Q: The target is a pentapeptide repeat-containing protein from Bacteroidota.

Target sequence: MDFTFEHCALQLSSFRTLNLKKTRFLNCKLNEVDFTKTDLTASVFEKCDLEGATFEHTILEKVDFTTAFNFNIDPEINRLKNAAFTLKELPKLLRKYQLQIKD

Starting nanobody, numbered sequentially along its chain: QVQLVESGGGLVQAGGSLRLSCAASGSLSGVNTTGWYRQAPGKQRELVAAILRNGVILYADSVKGRFTLSRDNAKNTVYLQMNSLKPEDTAVYYCNVDDERNYWGQGTQVTVSS

The two are predicted to dock like this:
């Protein structure tokens, strides 16, 4: 059941609707990848470039994003219960609101 | 609407090989994914291998290096070559095509004896 992708160039790939629970993406280029309706429960994106990746109606529960970068995830349309983020990257979840963030 | 017919299952001793075939009633060119799932008794159906639309092929870790997925678009047929078979590979294997809807075959039994 487990999948591991290490140093993979997966740009523009579509994983729509796949069951990829507990999948390990390690040092992968995931630019413009389509994860629409993908089940990624308990997966990890370790040092992965997610620029332009689509997360729409995606199950992201327990996913580790702490070393992923360039992601844009709308928390209103994705399931994020217990997903892990760094504090520094947390504002990227709020991009749609065009907030002013002050110290 | 796509109809899928699997063949090639059977009984084989551990270490043996089988080749599964899945004939589709329509074109497989341009579909989102084409692949194989399996379901052992009392377990959930799990993805074994898939070809993505862009030609990238995924393999579950437990079959990587032993199974080879291929597709012949001229024949609208998907193949799963299964080598070095183990008793834990015993399951009903299902062909799947995802193209706006998921299409499934009726399954073919693979039994690997020790």
């Amino acid at each position: 059941m487990d999948f591991t992708f290490e140093h993979c160039a997966l740009q523009l790939s579509s994983f729509r609707t796949l069951n990829l629970k507990k999948t390990r993406f390690l040092n992968c280029k995931l630019n413009e990848v389509d994860f629409t309706k993908t089940d990624l429960t308990a997966s990890v994106f370790e040092k992965c470039d997610l620029e332009g990746a689509t997360f729409e109606h995606t199950i992201l529960e327990k996913v580790d994003f702490t070393t992923a970068f360039n992601f844009n995830i709308d928390p209103e349309i994705n399931r994020l219960k217990n997903a892990a983020f760094t504090l520094k990257e947390l504002p990227k979840l709020l991009r749609k609101y065009q907030l002013q963030i002050k110290d | 609407q796509v109809q899928l017919v699997e063949s090639g299952g059977g009984l084989v001793q551990a270490g043996g090989s089988l080749r599964l075939s899945c004939a589709a009633s329509g074109s497989l060119s341009g579909v989102n994914t084409t692949g194989w799932y399996r379901q052992a008794p009392g377990k959930q159906r799990e993805l074994v291998a898939a070809i993505l639309r862009n030609g990238v092929i995924l393999y579950a870790d437990s079959v990587k290096g032993r199974f080879t997925l291929s597709r012949d678009n001229a024949k609208n047929t998907v193949y799963l070559q299964m080598n070095s078979l183990k008793p834990e590979d015993t399951a009903v294997y299902y062909c799947n095509v995802d193209d706006e809807r998921n299409y499934w075959g009726q399954g073919t039994q693979v039994t690997v004896s020790s």

A: All structures and binding outcomes here are computed predictions, not measurements.

Q: If the nanobody acquires isoleucine in place of Leu52 and serine in place of Leu58, which way does binding move?

A: Downward, by prediction, so the starting design remains the incumbent. Both CDR2 leucines rest against target Phe15, and Leu58 also meets target Phe3 and Phe5. The variant has no reliable pose, but small, polar serine seems a poor partner for three aromatic rings.

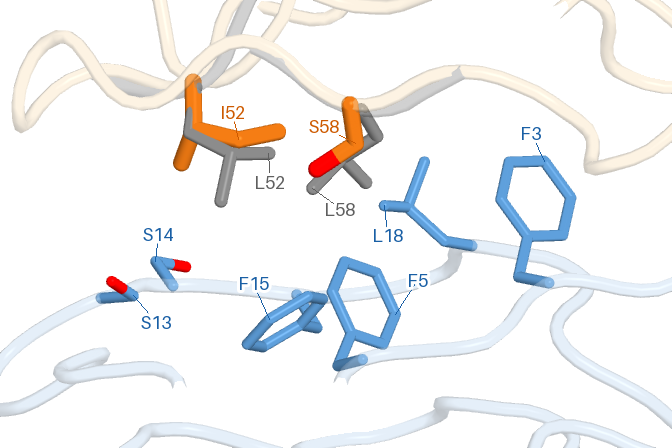
Ser58 and Ile52 overlaid on the earlier pose (old side chains gray, new orange), with target Phe3, Phe5, Ser13, Ser14, Phe15 and Leu18 in blue. Only one of the repeated predictions is pictured each time, with dashes for its possible hydrogen bonds; the discussion ignores those that don't recur across predictions.

Q: With leucine in place of Thr33 and aspartate in place of Glu100, does the nanobody gain or lose affinity?

A: It loses predicted affinity. Thr33 in CDR1 only grazes target Leu18, and Glu100 in CDR3 has no steady partner. The variant cannot be placed with confidence, and those sparse contacts don't explain why.

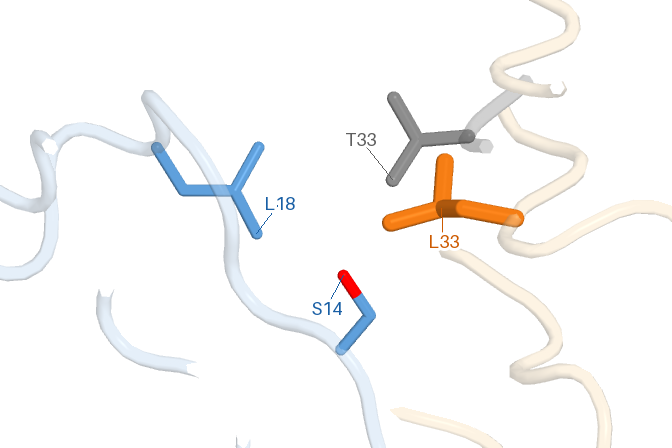
Leucine in place of Thr33, beside target Ser14 and Leu18.

Q: Would I regret ordering phenylalanine in place of Leu58 and lysine in place of Asp99?

A: No, predicted binding improves, and this becomes the incumbent. Phe58 keeps leucine's contacts with target Phe3, Phe5 and Phe15 and adds target Leu18 and Leu20. The larger ring plausibly fills this hydrophobic patch better. Position 99 in CDR3 makes no steady contact either way, though its charge reversal could also contribute.

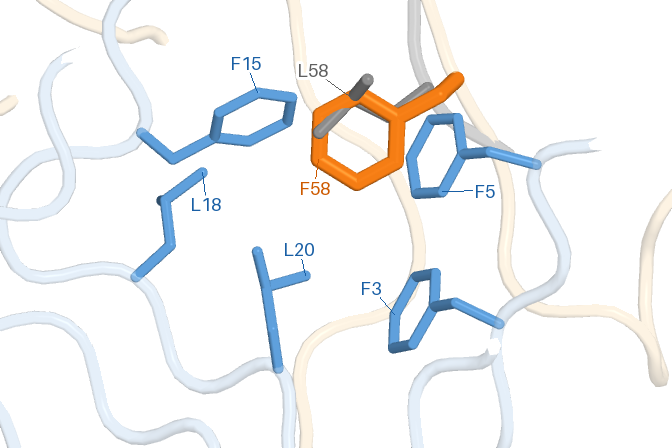
Phenylalanine in place of Leu58, among target Phe3, Phe5, Phe15, Leu18 and Leu20.

Q: Could isoleucine in place of Leu28, leucine in place of Thr33 and glutamine in place of Asn102 weaken the interaction?

A: Yes, it is predicted to weaken greatly. In the incumbent, Thr33 now lies against target Leu18, Asn102 in CDR3 hydrogen-bonds to target Thr17, and Leu28 in CDR1 has no lasting contact. No dependable pose emerges. Leu33 has appeared in two losses, though never alone.

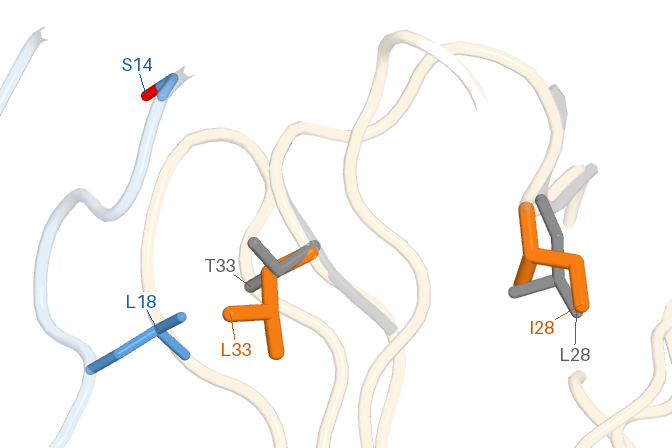
Leu33 and Ile28 overlaid on the earlier pose, with target Ser14 and Leu18.

Q: True or false: valine in place of Thr33, phenylalanine in place of Tyr59 and lysine in place of Asn102 would favor binding.

A: False; the prediction strongly disfavors them. Thr33, beside target Leu18, and CDR2's Tyr59, brushing target Phe3, each lose a hydroxyl, while lysine replaces the amide bonded to target Thr17. With the new pose uncertain, no single mutation can be blamed.

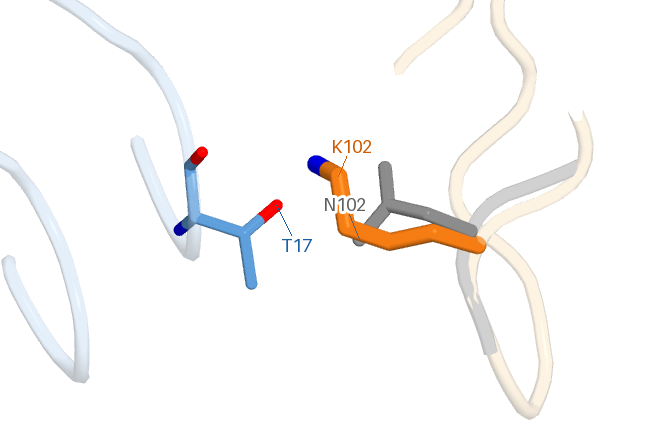
Lysine in place of Asn102, overlaid on the earlier pose near target Thr17.

Q: With proline in place of Asn32, glycine in place of Thr33 and threonine in place of Asn102, does binding go down?

A: Yes, modelled binding falls steeply, with no trustworthy pose. Asn32 in CDR1 hydrogen-bonds to target Ser14 and leans on target Arg16, while the other two residues meet target Leu18 and Thr17. Proline cannot donate a hydrogen bond, and next to flexible glycine it may reshape the loop.

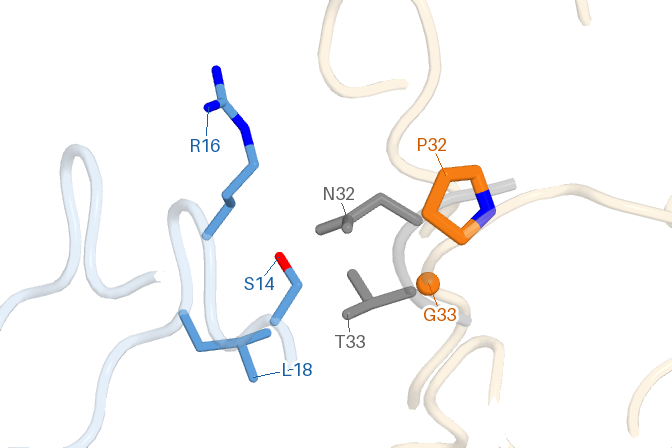
Pro32 and Gly33 overlaid on the earlier pose, with target Ser14, Arg16 and Leu18.

Q: Suppose the incumbent acquires glutamate in place of Asn32, threonine in place of Phe58 and tyrosine in place of Asp98. Where does binding move?

A: Far downward, the prediction says. Three anchors change together: Asn32's bond to target Ser14, Phe58's hydrophobic contacts, and the hydrogen bond from CDR3's Asp98 to target Thr17. The new contacts are uncertain, but threonine is probably too small to stand in for the ring.

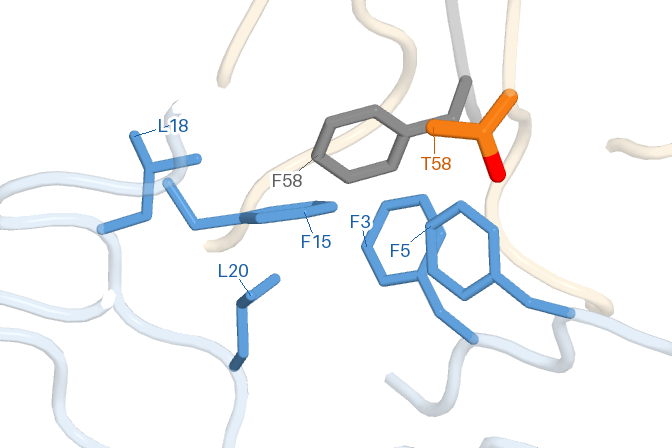
Threonine in place of Phe58, with target Phe3, Phe5, Phe15, Leu18 and Leu20.

Q: Is affinity gained or lost with glutamine in place of Asn32 and leucine in place of Val56?

A: Much predicted affinity is lost, and the pose is unresolved. Each mutation adds just one carbon. Glutamine's amide may overshoot target Ser14, or leucine may fit poorly where CDR2's Val56 skims target Leu10 and Ser13.

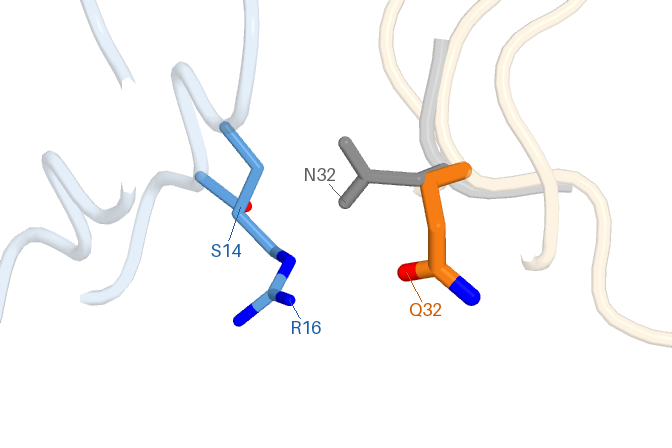
Glutamine in place of Asn32, overlaid on the earlier pose near target Ser14 and Arg16.

Q: Would I regret a round with glutamate in place of Thr33, tyrosine in place of Leu52 and aspartate in place of Tyr59?

A: Probably; computed binding gets far worse. The original residues lie by target Leu18, Phe15 and, marginally, Phe3. No convincing pose results, perhaps because two acids would sit beside greasy side chains that cannot compensate for lost water.

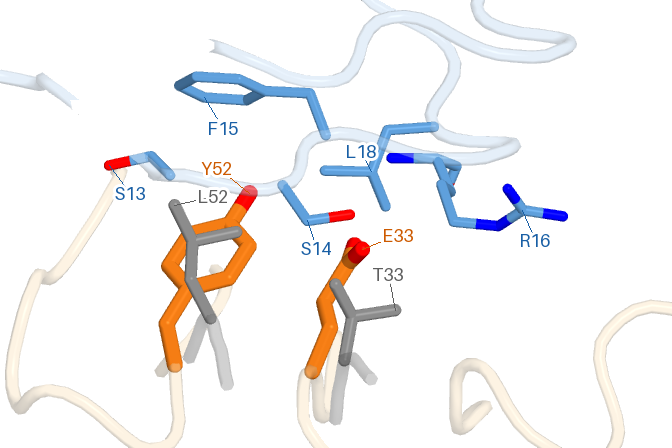
Tyr52 and Glu33 overlaid on the earlier pose, with target Ser13, Ser14, Phe15, Arg16 and Leu18.

Q: Could leucine in place of both Asn32 and Phe58 weaken the interaction?

A: Yes, severely, according to the prediction, which gives no firm pose. Leucine's side chain cannot reproduce Asn32's hydrogen bond to target Ser14. At position 58, the starting design suggests it also falls short of target Leu18 and Leu20.

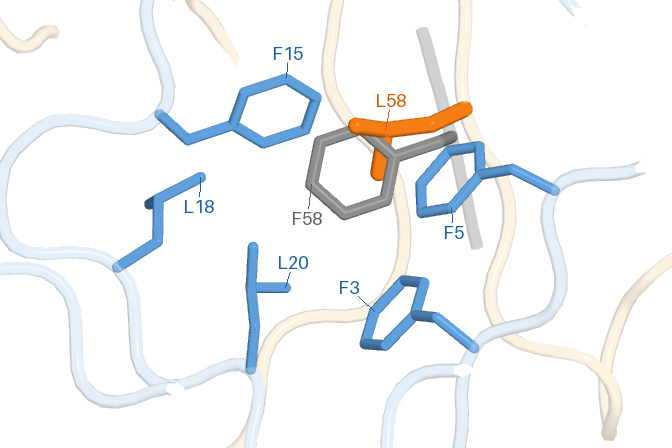
Leucine in place of Phe58, with target Phe3, Phe5, Phe15, Leu18 and Leu20.

Q: True or false: arginine in place of Leu52 and histidine in place of Arg53 would favor binding.

A: False; expected binding is much poorer. Leu52 sits against target Phe15, whereas its neighbor Arg53 hardly reaches target Ser14. The variant's placement is unclear, but putting a charge at a hydrophobic contact is a plausible cost.

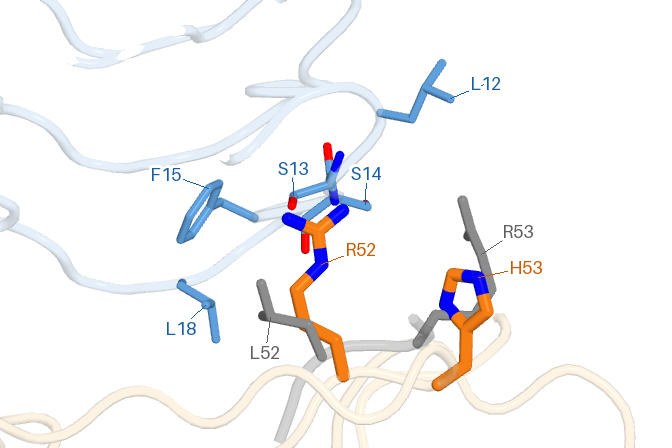
Arg52 and His53 overlaid on the earlier pose, with target Leu12, Ser13, Ser14, Phe15 and Leu18.

Q: With lysine in place of Arg53, histidine in place of Tyr59 and glycine in place of Asn102, does binding go down?

A: No, predicted binding rises greatly, and all three mutations join the incumbent. Lys53 has no steady partner, His59 grazes target Phe3 as tyrosine does, and Gly102 gives up the bond to target Thr17. Elsewhere, the nanobody's Asn54 settles against target Ser13, while Phe58 loses target Leu18. These contacts don't explain so large a gain.

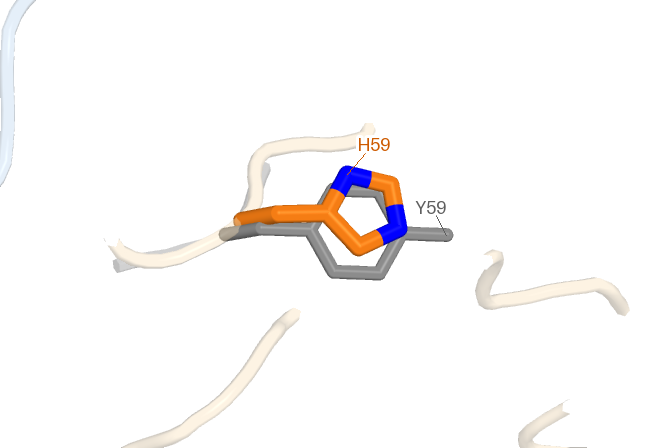
Histidine in place of Tyr59, with no target residue close enough to draw.

Q: If this incumbent takes glycine in place of Asn32, phenylalanine in place of Leu52 and isoleucine in place of Phe58, which way does binding go?

A: Sharply downward, by prediction. Gly32 loses target Ser14 and Arg16, and Ile58 holds target Phe3 and Phe5 but loses Phe15 and Leu20. The nanobody's Val48, Asn54 and Val56 also shed packing contacts. Phe52 adds target Ser13 and Ser14, and Thr33 bonds to the latter's backbone, apparently too little to compensate.

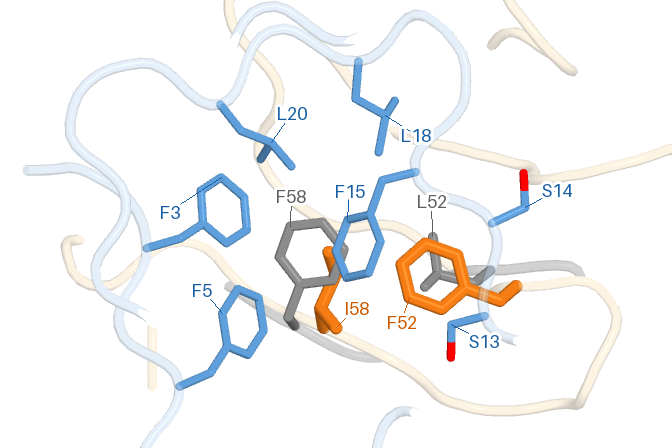
Ile58 and Phe52, with target Phe3, Phe5, Ser13, Ser14, Phe15, Leu18 and Leu20.

Q: Does a variant with tyrosine in place of His59 and asparagine in place of Asp98 gain or lose affinity?

A: It loses heavily in predicted affinity and lacks a reliable pose. Either residue at 59 only brushes target Phe3 in earlier designs. Asp98 bonds to target Thr17, so its charge may matter, although this round cannot separate the two mutations.

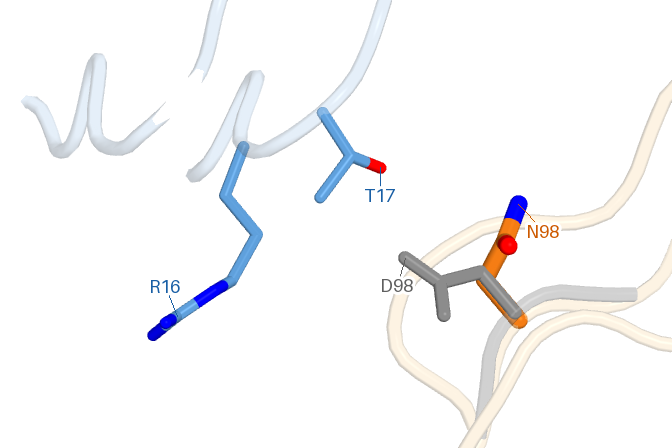
Asparagine in place of Asp98, overlaid on the earlier pose near target Arg16 and Thr17.

Q: Would I regret ordering glutamate in place of Asn32 and leucine in place of Asp98?

A: Probably; modelled binding is far worse. Glu32 leaves target Ser14 and Arg16 for target Leu18 and Asn19, bonding to the latter's backbone. Leu98 loses the bond to target Thr17 and merely skims target Asn19 and Leu20, while framework Val48 leaves target Met1. The original polar pair may keep the nanobody aligned on this loop.

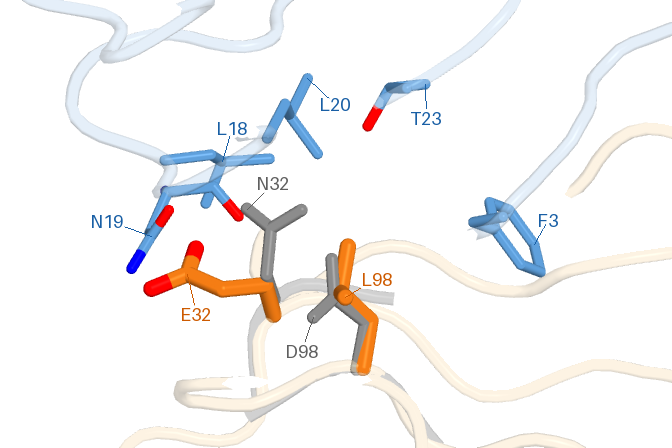
Glu32 and Leu98, with the old binder overlaid on the new pose, near target Phe3, Leu18, Asn19, Leu20 and Thr23.

Q: Could leucine in place of Phe58 and asparagine in place of Asp98 weaken the interaction?

A: Yes, a large weakening is predicted. Leu58 keeps the three target phenylalanines but misses target Leu20, and Asn98 still bonds to target Thr17. The contacts change little for such a drop; looser packing and a weaker, neutral hydrogen bond are possible reasons.

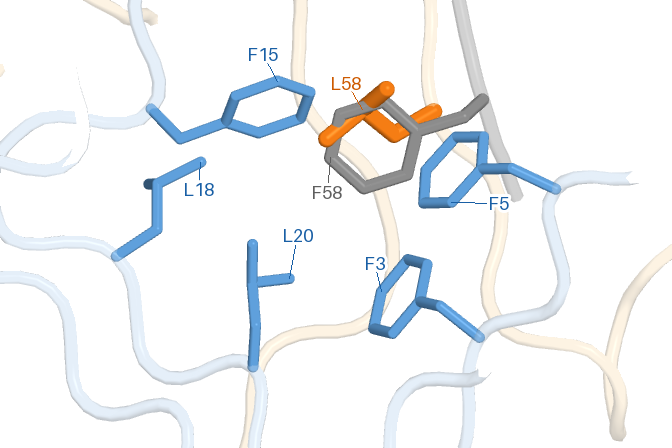
Leucine in place of Phe58, among target Phe3, Phe5, Phe15, Leu18 and Leu20.

Q: True or false: tryptophan in place of Asn32, isoleucine in place of Thr33 and methionine in place of Phe58 would favor binding.

A: False; predicted binding is far weaker, with no settled pose. Tryptophan may crowd Asn32's site at target Ser14 and Arg16, and isoleucine adds bulk where Thr33 lightly meets target Ser14 and Leu18. Flexible methionine may also suit the aromatic patch less well than a ring.

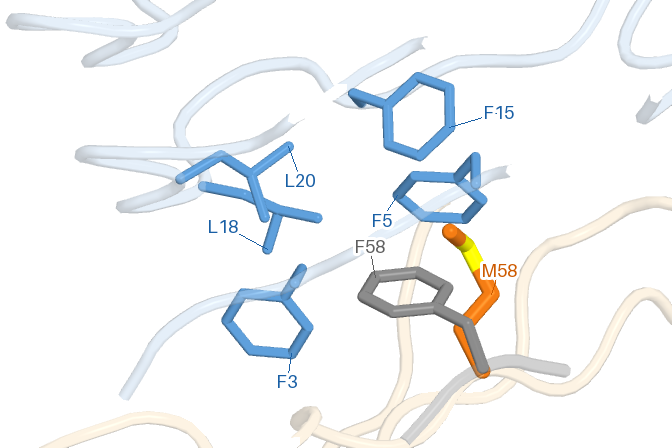
Methionine in place of Phe58, overlaid on the earlier pose with target Phe3, Phe5, Phe15, Leu18 and Leu20.

Q: Which design comes out best?

A: The incumbent from round twelve, with Lys53, Phe58, His59, Lys99 and Gly102. Its interface is confidently modelled, and it is predicted to bind far better than the start.

Its sequence: QVQLVESGGGLVQAGGSLRLSCAASGSLSGVNTTGWYRQAPGKQRELVAAILKNGVIFHADSVKGRFTLSRDNAKNTVYLQMNSLKPEDTAVYYCNVDKERGYWGQGTQVTVSS

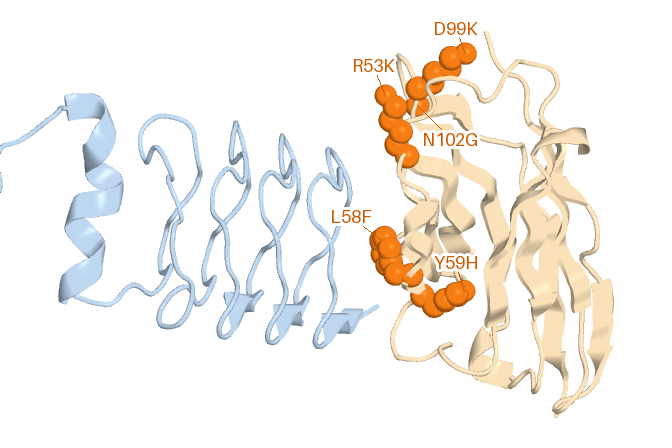
The final complex, target pale blue and nanobody pale orange, with side chains that differ from the start as orange spheres.

Q: What does this target want from a binder?

A: The predictions favor a hydrophobic center ringed by short polar side chains. Phenylalanine at nanobody position 58 covers target Phe3, Phe5, Phe15 and Leu20, helped by Leu52 on target Phe15 and Val56 on target Leu10. The nanobody's Asn32, Asn54 and Asp98 hydrogen-bond to target loop residues Ser14, Ser13 and Thr17, respectively.

The framework, never mutated here, holds the target's N-terminus. Its Glu46, Leu47, Val48 and Ala60 together cover target Met1 and Phe3. Its Asp61 pairs backbones with target Asp2 and, like Lys64, bonds to target Thr4. The nanobody's Lys53, His59 and Gly102 are favored as a set, despite little direct contact.

The predictions disfavor variants that remove the ring at 58, replace Asn32 or Asp98, or put charge beside the hydrophobic patch. Every variant altering Thr33 or Leu52 also fares worse. Since the mutations always come in combinations, each single-position preference remains an inference.